# Fitting a minibinder to an HxlR-type protein

An arginine in a loop, just ahead of a helix bearing tyrosine and histidine, marks this site on the target, an HTH hxlR-type domain-containing protein from Bacillales. All structures and outcomes here are computed predictions, untested by experiment.

Target sequence: MNRNANEQKPTNESPCQTYRLAIEFIGKRWTGIIIYQLLEGPKRYHELLHTIDGISDRLLSERLKDLELEGLLRKRVIEEAPKKVEYELTPPGYEFIEVIKAIMNWAEKKEEYLKGGK

Starting binder, 68 residues: SLEKEIKKLERQLLKIIIGLLHESKLIEEIEGEPPYTEEDKRAIAREFAEMYKETKKKLEKAKKELAQ

A model of the two together, with the target as the first chain:
Amino acid sequence: MNRNANEQKPTNESPCQTYRLAIEFIGKRWTGIIIYQLLEGPKRYHELLHTIDGISDRLLSERLKDLELEGLLRKRVIEEAPKKVEYELTPPGYEFIEVIKAIMNWAEKKEEYLKGGK
Amino acid sequence: SLEKEIKKLERQLLKIIIGLLHESKLIEEIEGEPPYTEEDKRAIAREFAEMYKETKKKLEKAKKELAQ
């Protein structure tokens, strides 16, 4: 056979496409911050709006809907008086903690290099 | 500064109103057992009214202090 058969395009899902889609999704403004806030536990809409400085009502609502459609968070009904709705991360959403750790580590190392010249 | 605090409190009052509208709508949209009730509507409104009242008190106090 030929040598080029070993370099053929992966079927269905390439790692580059998977990475591209992930980074474009989580790279939207506010997405990572919303997930970060929800790592502390479920939160109500007004709590997110209050805590995330600078986010507009429109963007918060849009990002929460996008995250819900991606399966990273869900609405949870609190059946206490009064009945309330909270947003909480799903198990896939909680996996984002590893992304946050990696970003923090990289940012710390980058700061060290820029200060110390290496 | 006292002027920064006043602006912050004014923004908080607006966010409380916005929060009420959104959370009321979320409750109406989510089917539960028991179903969403008029008492649930009133309870949410009372909760946000208390938040609004407390924030309004802080704002009025800050404005009074600034005027002196």

That arginine is target R44. The binder's helix 1 runs past it, reaching from target H50 to the strands carrying K75 and V85. A binder loop then leads into helix 2, which meets target P82. Each round edits the running best, initially the starting binder.

## The helices around target R44

Round 1. What do H22R and E23D do in helix 1?

Result: Predicted binding is greatly reduced. Originally, binder H22 lies against target Y45 and hydrogen-bonds to D57, while binder E23 makes a salt bridge with target R44 and a hydrogen bond to the H46 backbone. The variant cannot be placed reliably. Aspartate may be too short or arginine too long, but the pair hides which matters.

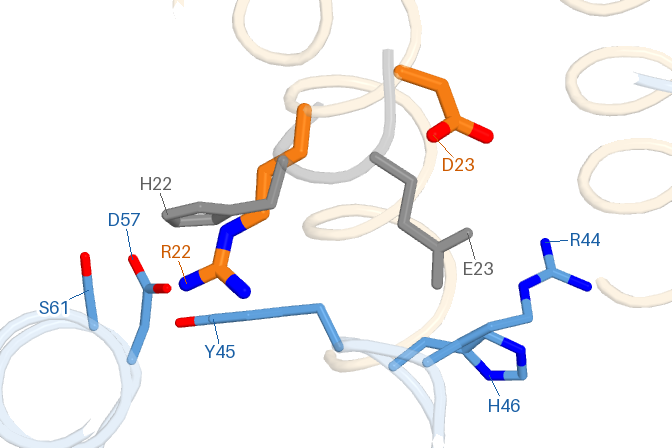
H22R and E23D overlaid on the earlier pose near target R44, Y45, H46 and D57, with old side chains gray, new ones orange and target residues blue. Each close-up shows one of several predicted models, with close polar atoms joined by dashes; the text goes by what most predictions agree on, which may be fewer bonds.

Round 2. How does I44L fare in helix 2?

Result: Predicted binding is improved, and the edit is kept. Isoleucine rests on target P82, whereas leucine only grazes target R44 and P82. Binder D40 also loses its hydrogen bond to the target K83 backbone, so the contacts do not explain the gain.

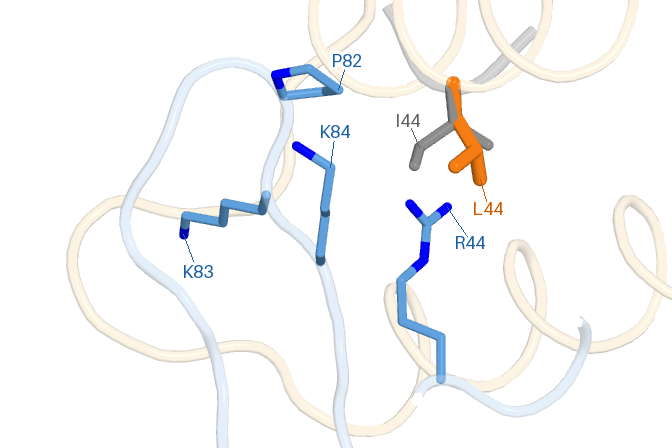
I44L beside target R44, P82, K83 and K84.

Round 3. What follows from the neighbouring edits A43V and L44M?

Result: Predicted binding is greatly improved, making this the running best. Valine keeps alanine's contact with target P82, while methionine finds no steady partner. In helix 1, binder K15 and E23 gain hydrogen bonds to the backbones of target L49 and Y45, respectively, although binder P34 loses its bond to target K83. The pair may reseat the whole binder.

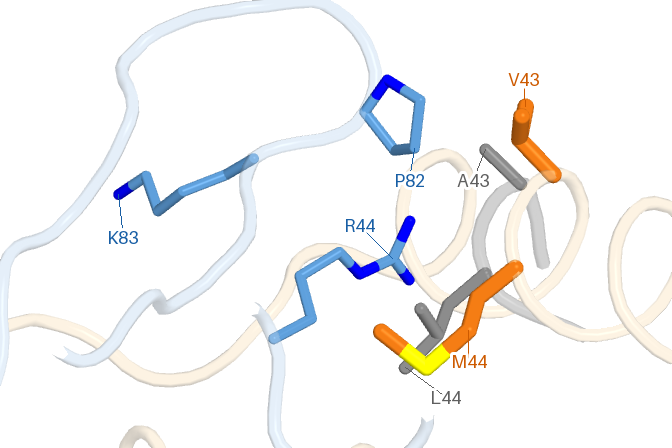
A43V and L44M near target R44, P82 and K83.

## The face of helix 1

Round 4. What does adding a methyl group through G19A do?

Result: It greatly reduces predicted binding, leaving no dependable bound arrangement. Binder G19 just brushes target H46 and L49. Alanine usually favors helices, but here the close approach probably leaves no room for a side chain.

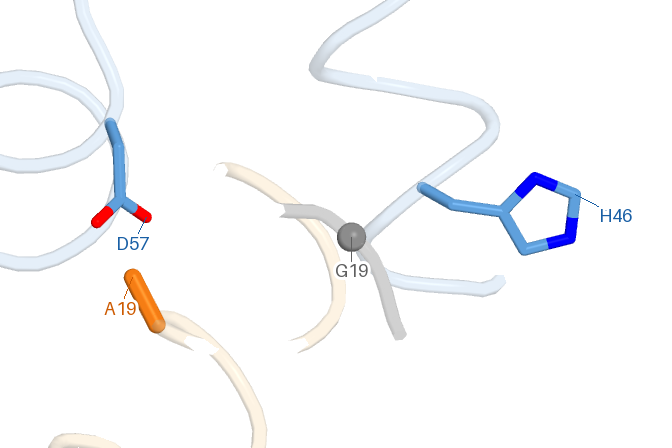
G19A overlaid on the earlier pose near target H46 and D57.

Round 5. How do H22E and, in helix 2, F48S fare together?

Result: Predicted binding is sharply reduced, and the binder's placement becomes uncertain. Glutamate puts a negative charge where histidine hydrogen-bonds to acidic target D57, while serine removes the ring that covers target H46. Repulsion, lost packing or both could be responsible.

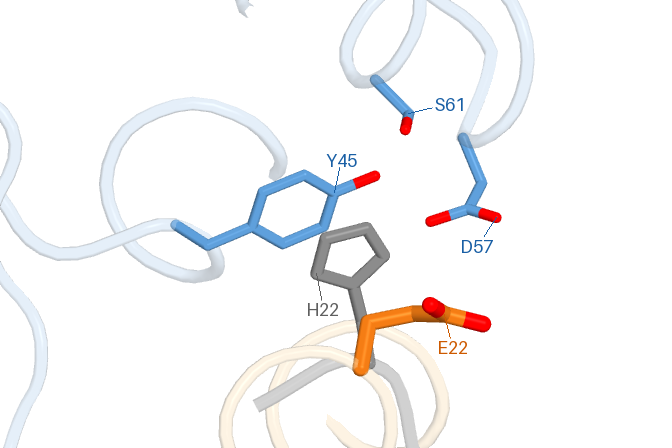
H22E beside target Y45, D57 and S61.

Round 6. What happens with the aromatic edits K15W and H22Y?

Result: The pair greatly reduces predicted binding. Binder K15 lies along target L49 and bonds to its backbone, and binder H22 meets target Y45 and D57. Larger rings may not fit these spots, though the variant's position is too uncertain to tell.

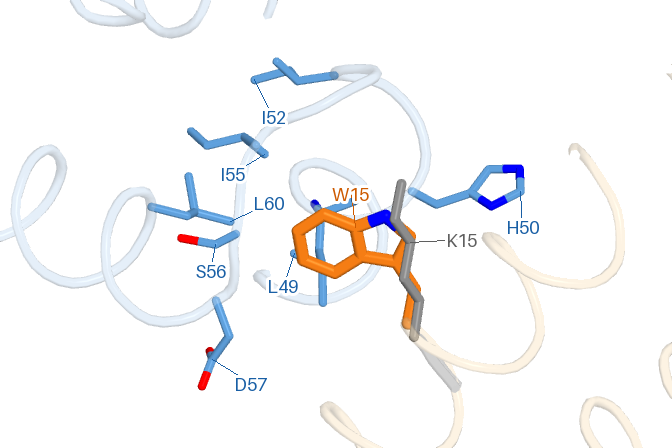
K15W overlaid on the earlier pose near target L49, H50, I55 and D57.

Round 7. What do the lysines of E23K and I30K do?

Result: Predicted binding is much reduced, with no reliable complex. Binder E23 pairs with target R44, which lysine would probably repel. Binder I30, in the loop, nestles against target K75, V77 and V85, a patch that may also resist positive charge.

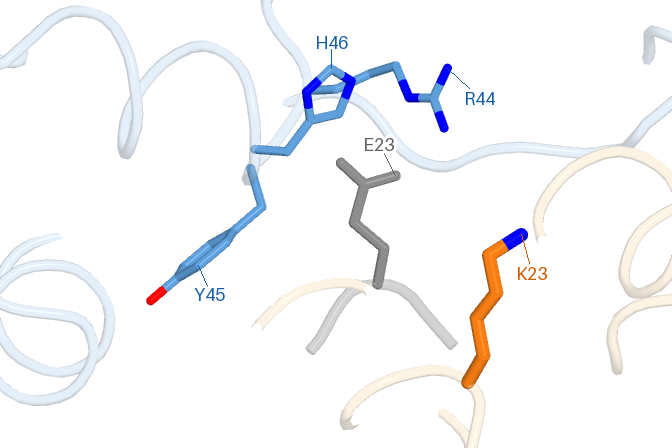
E23K overlaid on the earlier pose near target R44, Y45 and H46.

## Along target P82 to V85

Round 8. What happens when V43A restores alanine in helix 2?

Result: Predicted binding is reduced. Both residues touch target P82, but binder E23 loses its bond to the target Y45 backbone, binder E29 its salt bridge with target K75, and binder E33 its contact with target V77. Valine's bulk seems to help seat distant parts of the interface.

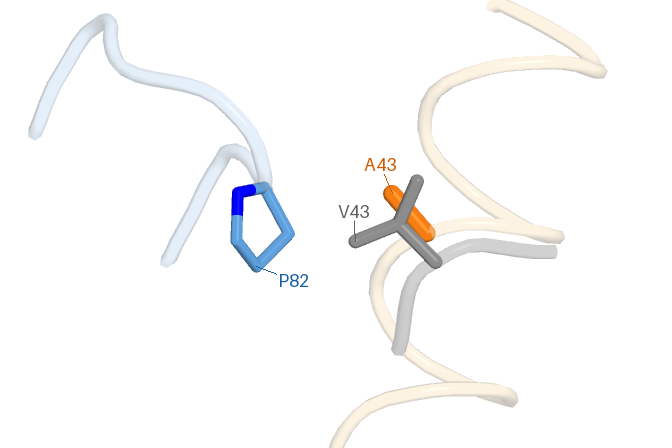
V43A beside target P82.

Round 9. What if V43A comes with I27P, near the end of helix 1?

Result: Predicted binding is essentially unchanged, so the running best stays. Alanine still meets target P82, and proline keeps isoleucine's contact with target V85 but not K83. Binder P34 gains a backbone hydrogen bond to target K83, while binder I30 leaves target V77. Proline appears to offset alanine's cost.

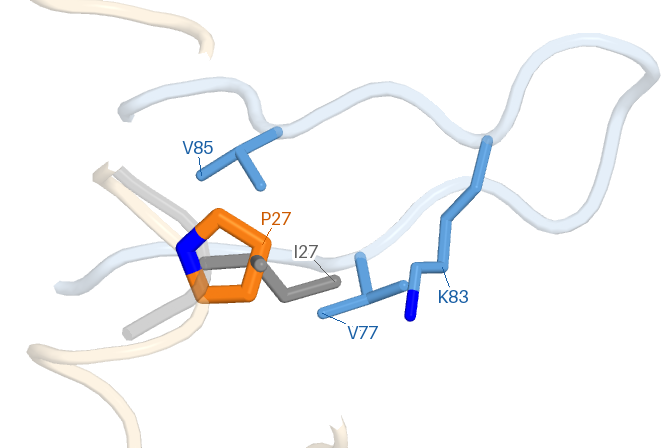
I27P beside target V77, K83 and V85.

Round 10. How do I27W and the loop edit Y36R fare?

Result: Predicted binding is greatly reduced, and no trustworthy placement emerges. Binder I27 and Y36 both lean on target K83. Tryptophan may crowd that lysine, and arginine may repel it.

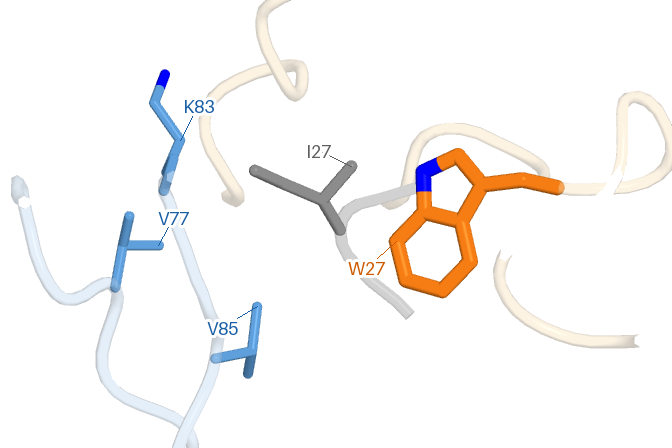
I27W overlaid on the earlier pose near target V77, K83 and V85.

Round 11. What about L26K in helix 1 with Y36L?

Result: Together they sharply reduce predicted binding. Binder L26 sits among target K75, V85 and Y87, where a positive charge is probably unwelcome. Y36L removes the ring against target K83. With the variant's position unresolved, neither edit can be singled out.

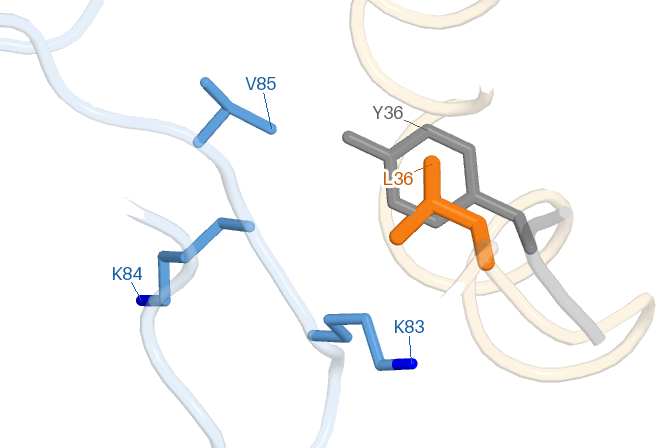
Y36L overlaid on the earlier pose near target K83, K84 and V85.

Round 12. What does I27P do alone?

Result: It leaves predicted binding about the same and is not kept. Like isoleucine, proline touches target K83 and V85. A backbone hydrogen bond from binder P34 to target K83 may balance the packing that binder L26 and I30 lose on target Y87 and V77, respectively.

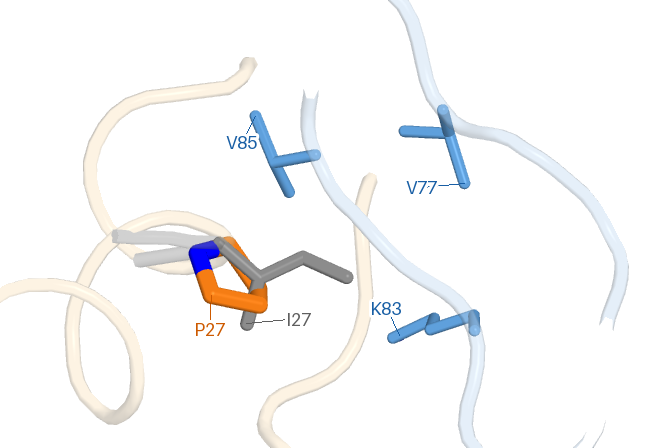
I27P with target V77, K83 and V85.

## The middle of helix 1 and its neighbours

Round 13. What comes of G19Q with H22V?

Result: Predicted binding is greatly reduced, without a clear bound position. Glutamine adds bulk near target H46 and L49, where even alanine fares badly. Valine, meanwhile, cannot reproduce histidine's hydrogen bond to target D57. Either could contribute.

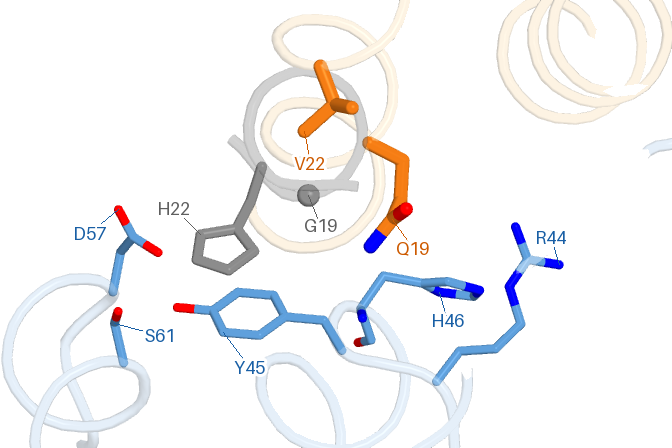
G19Q and H22V overlaid on the earlier pose near target Y45, H46 and D57.

Round 14. How does the binder respond to E23R and, in helix 2, E47H?

Result: Its predicted binding is much reduced, and it cannot be positioned with confidence. Both glutamates form salt bridges with target R44. Arginine reverses one charge and histidine largely neutralizes the other, probably depriving R44 of its partners.

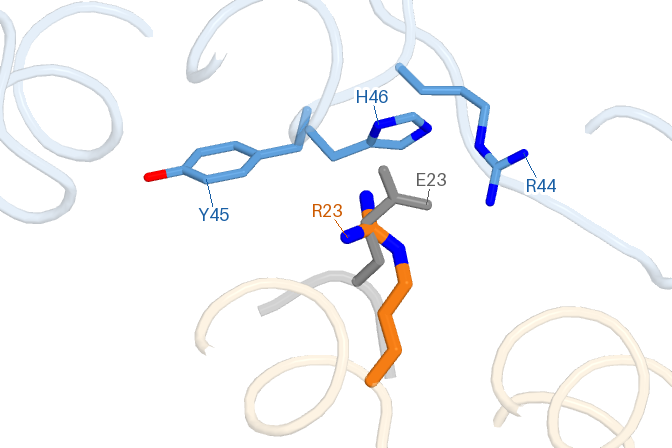
E23R overlaid on the earlier pose near target R44, Y45 and H46.

Round 15. What is the effect of K15V with Y36F in the loop?

Result: Predicted binding is sharply reduced, leaving the complex ill defined. Valine lacks lysine's reach and hydrogen-bonding tip near target L49, and phenylalanine lacks tyrosine's hydroxyl near target K83. This round cannot separate their effects.

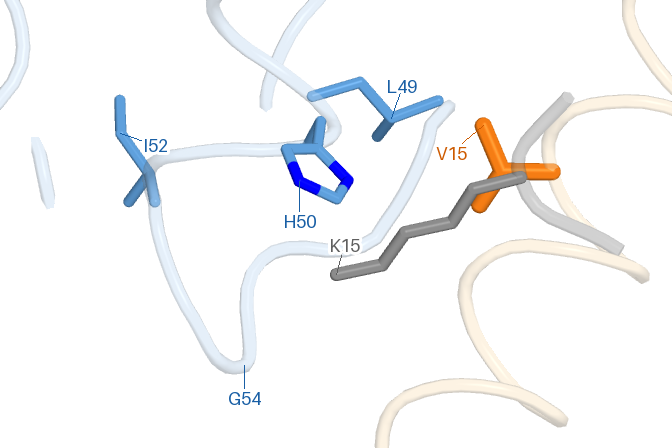
K15V overlaid on the earlier pose near target L49, H50, I52 and G54.

## The binder's loop and flanking helices

Round 16. What does Y36F do by itself?

Result: Predicted binding is greatly reduced. Tyrosine presses against target K83, but phenylalanine only skims it. Binder E33 also loses its salt bridge with target K83 and its contact with V77, suggesting that the hydroxyl helps hold the loop in place.

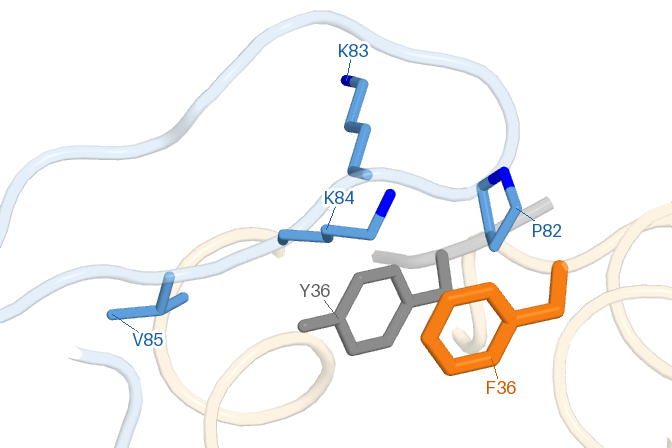
Y36F beside target P82, K83, K84 and V85.

Round 17. What happens with E33S in the same loop?

Result: The edit greatly reduces predicted binding, and the binder's placement becomes unreliable. Binder E33 sits near the like charge of target E79, but also touches target V77 and pairs with K83. Those benefits, which short, neutral serine is unlikely to supply, apparently outweigh the repulsion.

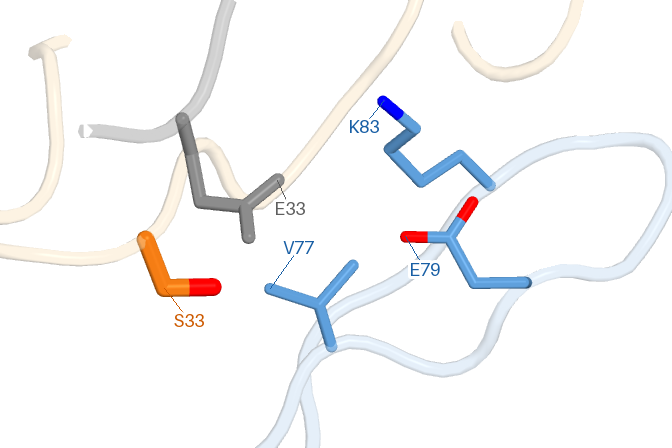
E33S overlaid on the earlier pose near target V77, E79 and K83.

Round 18. How does I27P fare with M44L in helix 2?

Result: Predicted binding is improved, and both edits are kept. Proline retains the contacts with target K83 and V85, and leucine reaches target K84, whereas methionine has no steady partner. Binder E33 is no longer close to target E79, though binder L26 and I30 lose target Y87 and V77, respectively. Since I27P alone is neutral, leucine probably supplies the gain, at least alongside proline.

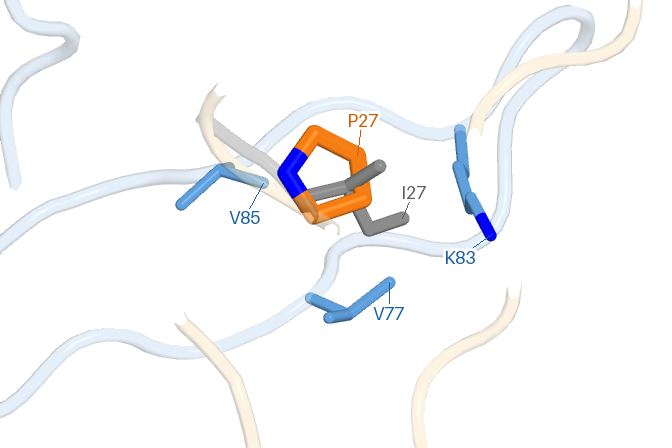
I27P near target V77, K83 and V85.

## The whole interface

The overall best comes from round 18. It differs from the start by I27P, A43V and I44L, and its predicted binding is greatly improved.

Final sequence: SLEKEIKKLERQLLKIIIGLLHESKLPEEIEGEPPYTEEDKRVLAREFAEMYKETKKKLEKAKKELAQ

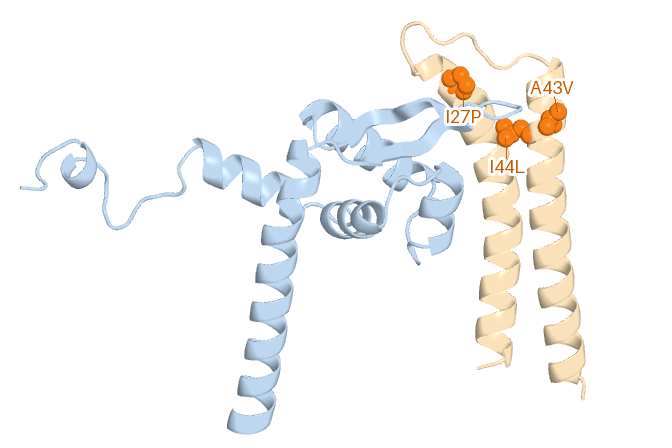
The final complex, with the target pale blue, the binder pale orange and side chains that differ from the start as orange spheres.

The predictions favor acidic binder residues opposite the target's positive charges: E23 and E47 at target R44, E29 at target K75, and E33 at target K83. In helix 1 they favor glycine at 19, along with K15 against target L49 and H22 against target Y45. Nonpolar binder L26 and I30 cover target V85, and position 27 accepts isoleucine or proline. The loop favors tyrosine at 36, which hydrogen-bonds to the target K83 backbone in the final design. Helix 2 favors valine at 43 against target P82 and, alongside binder P27, leucine at 44.

Single edits argue against enlarging binder G19, shrinking V43, replacing E33 with serine or removing the Y36 hydroxyl. Paired edits, where blame is less certain, argue against replacing binder K15 or H22 and against positive charge at 23, 26, 30 or 36.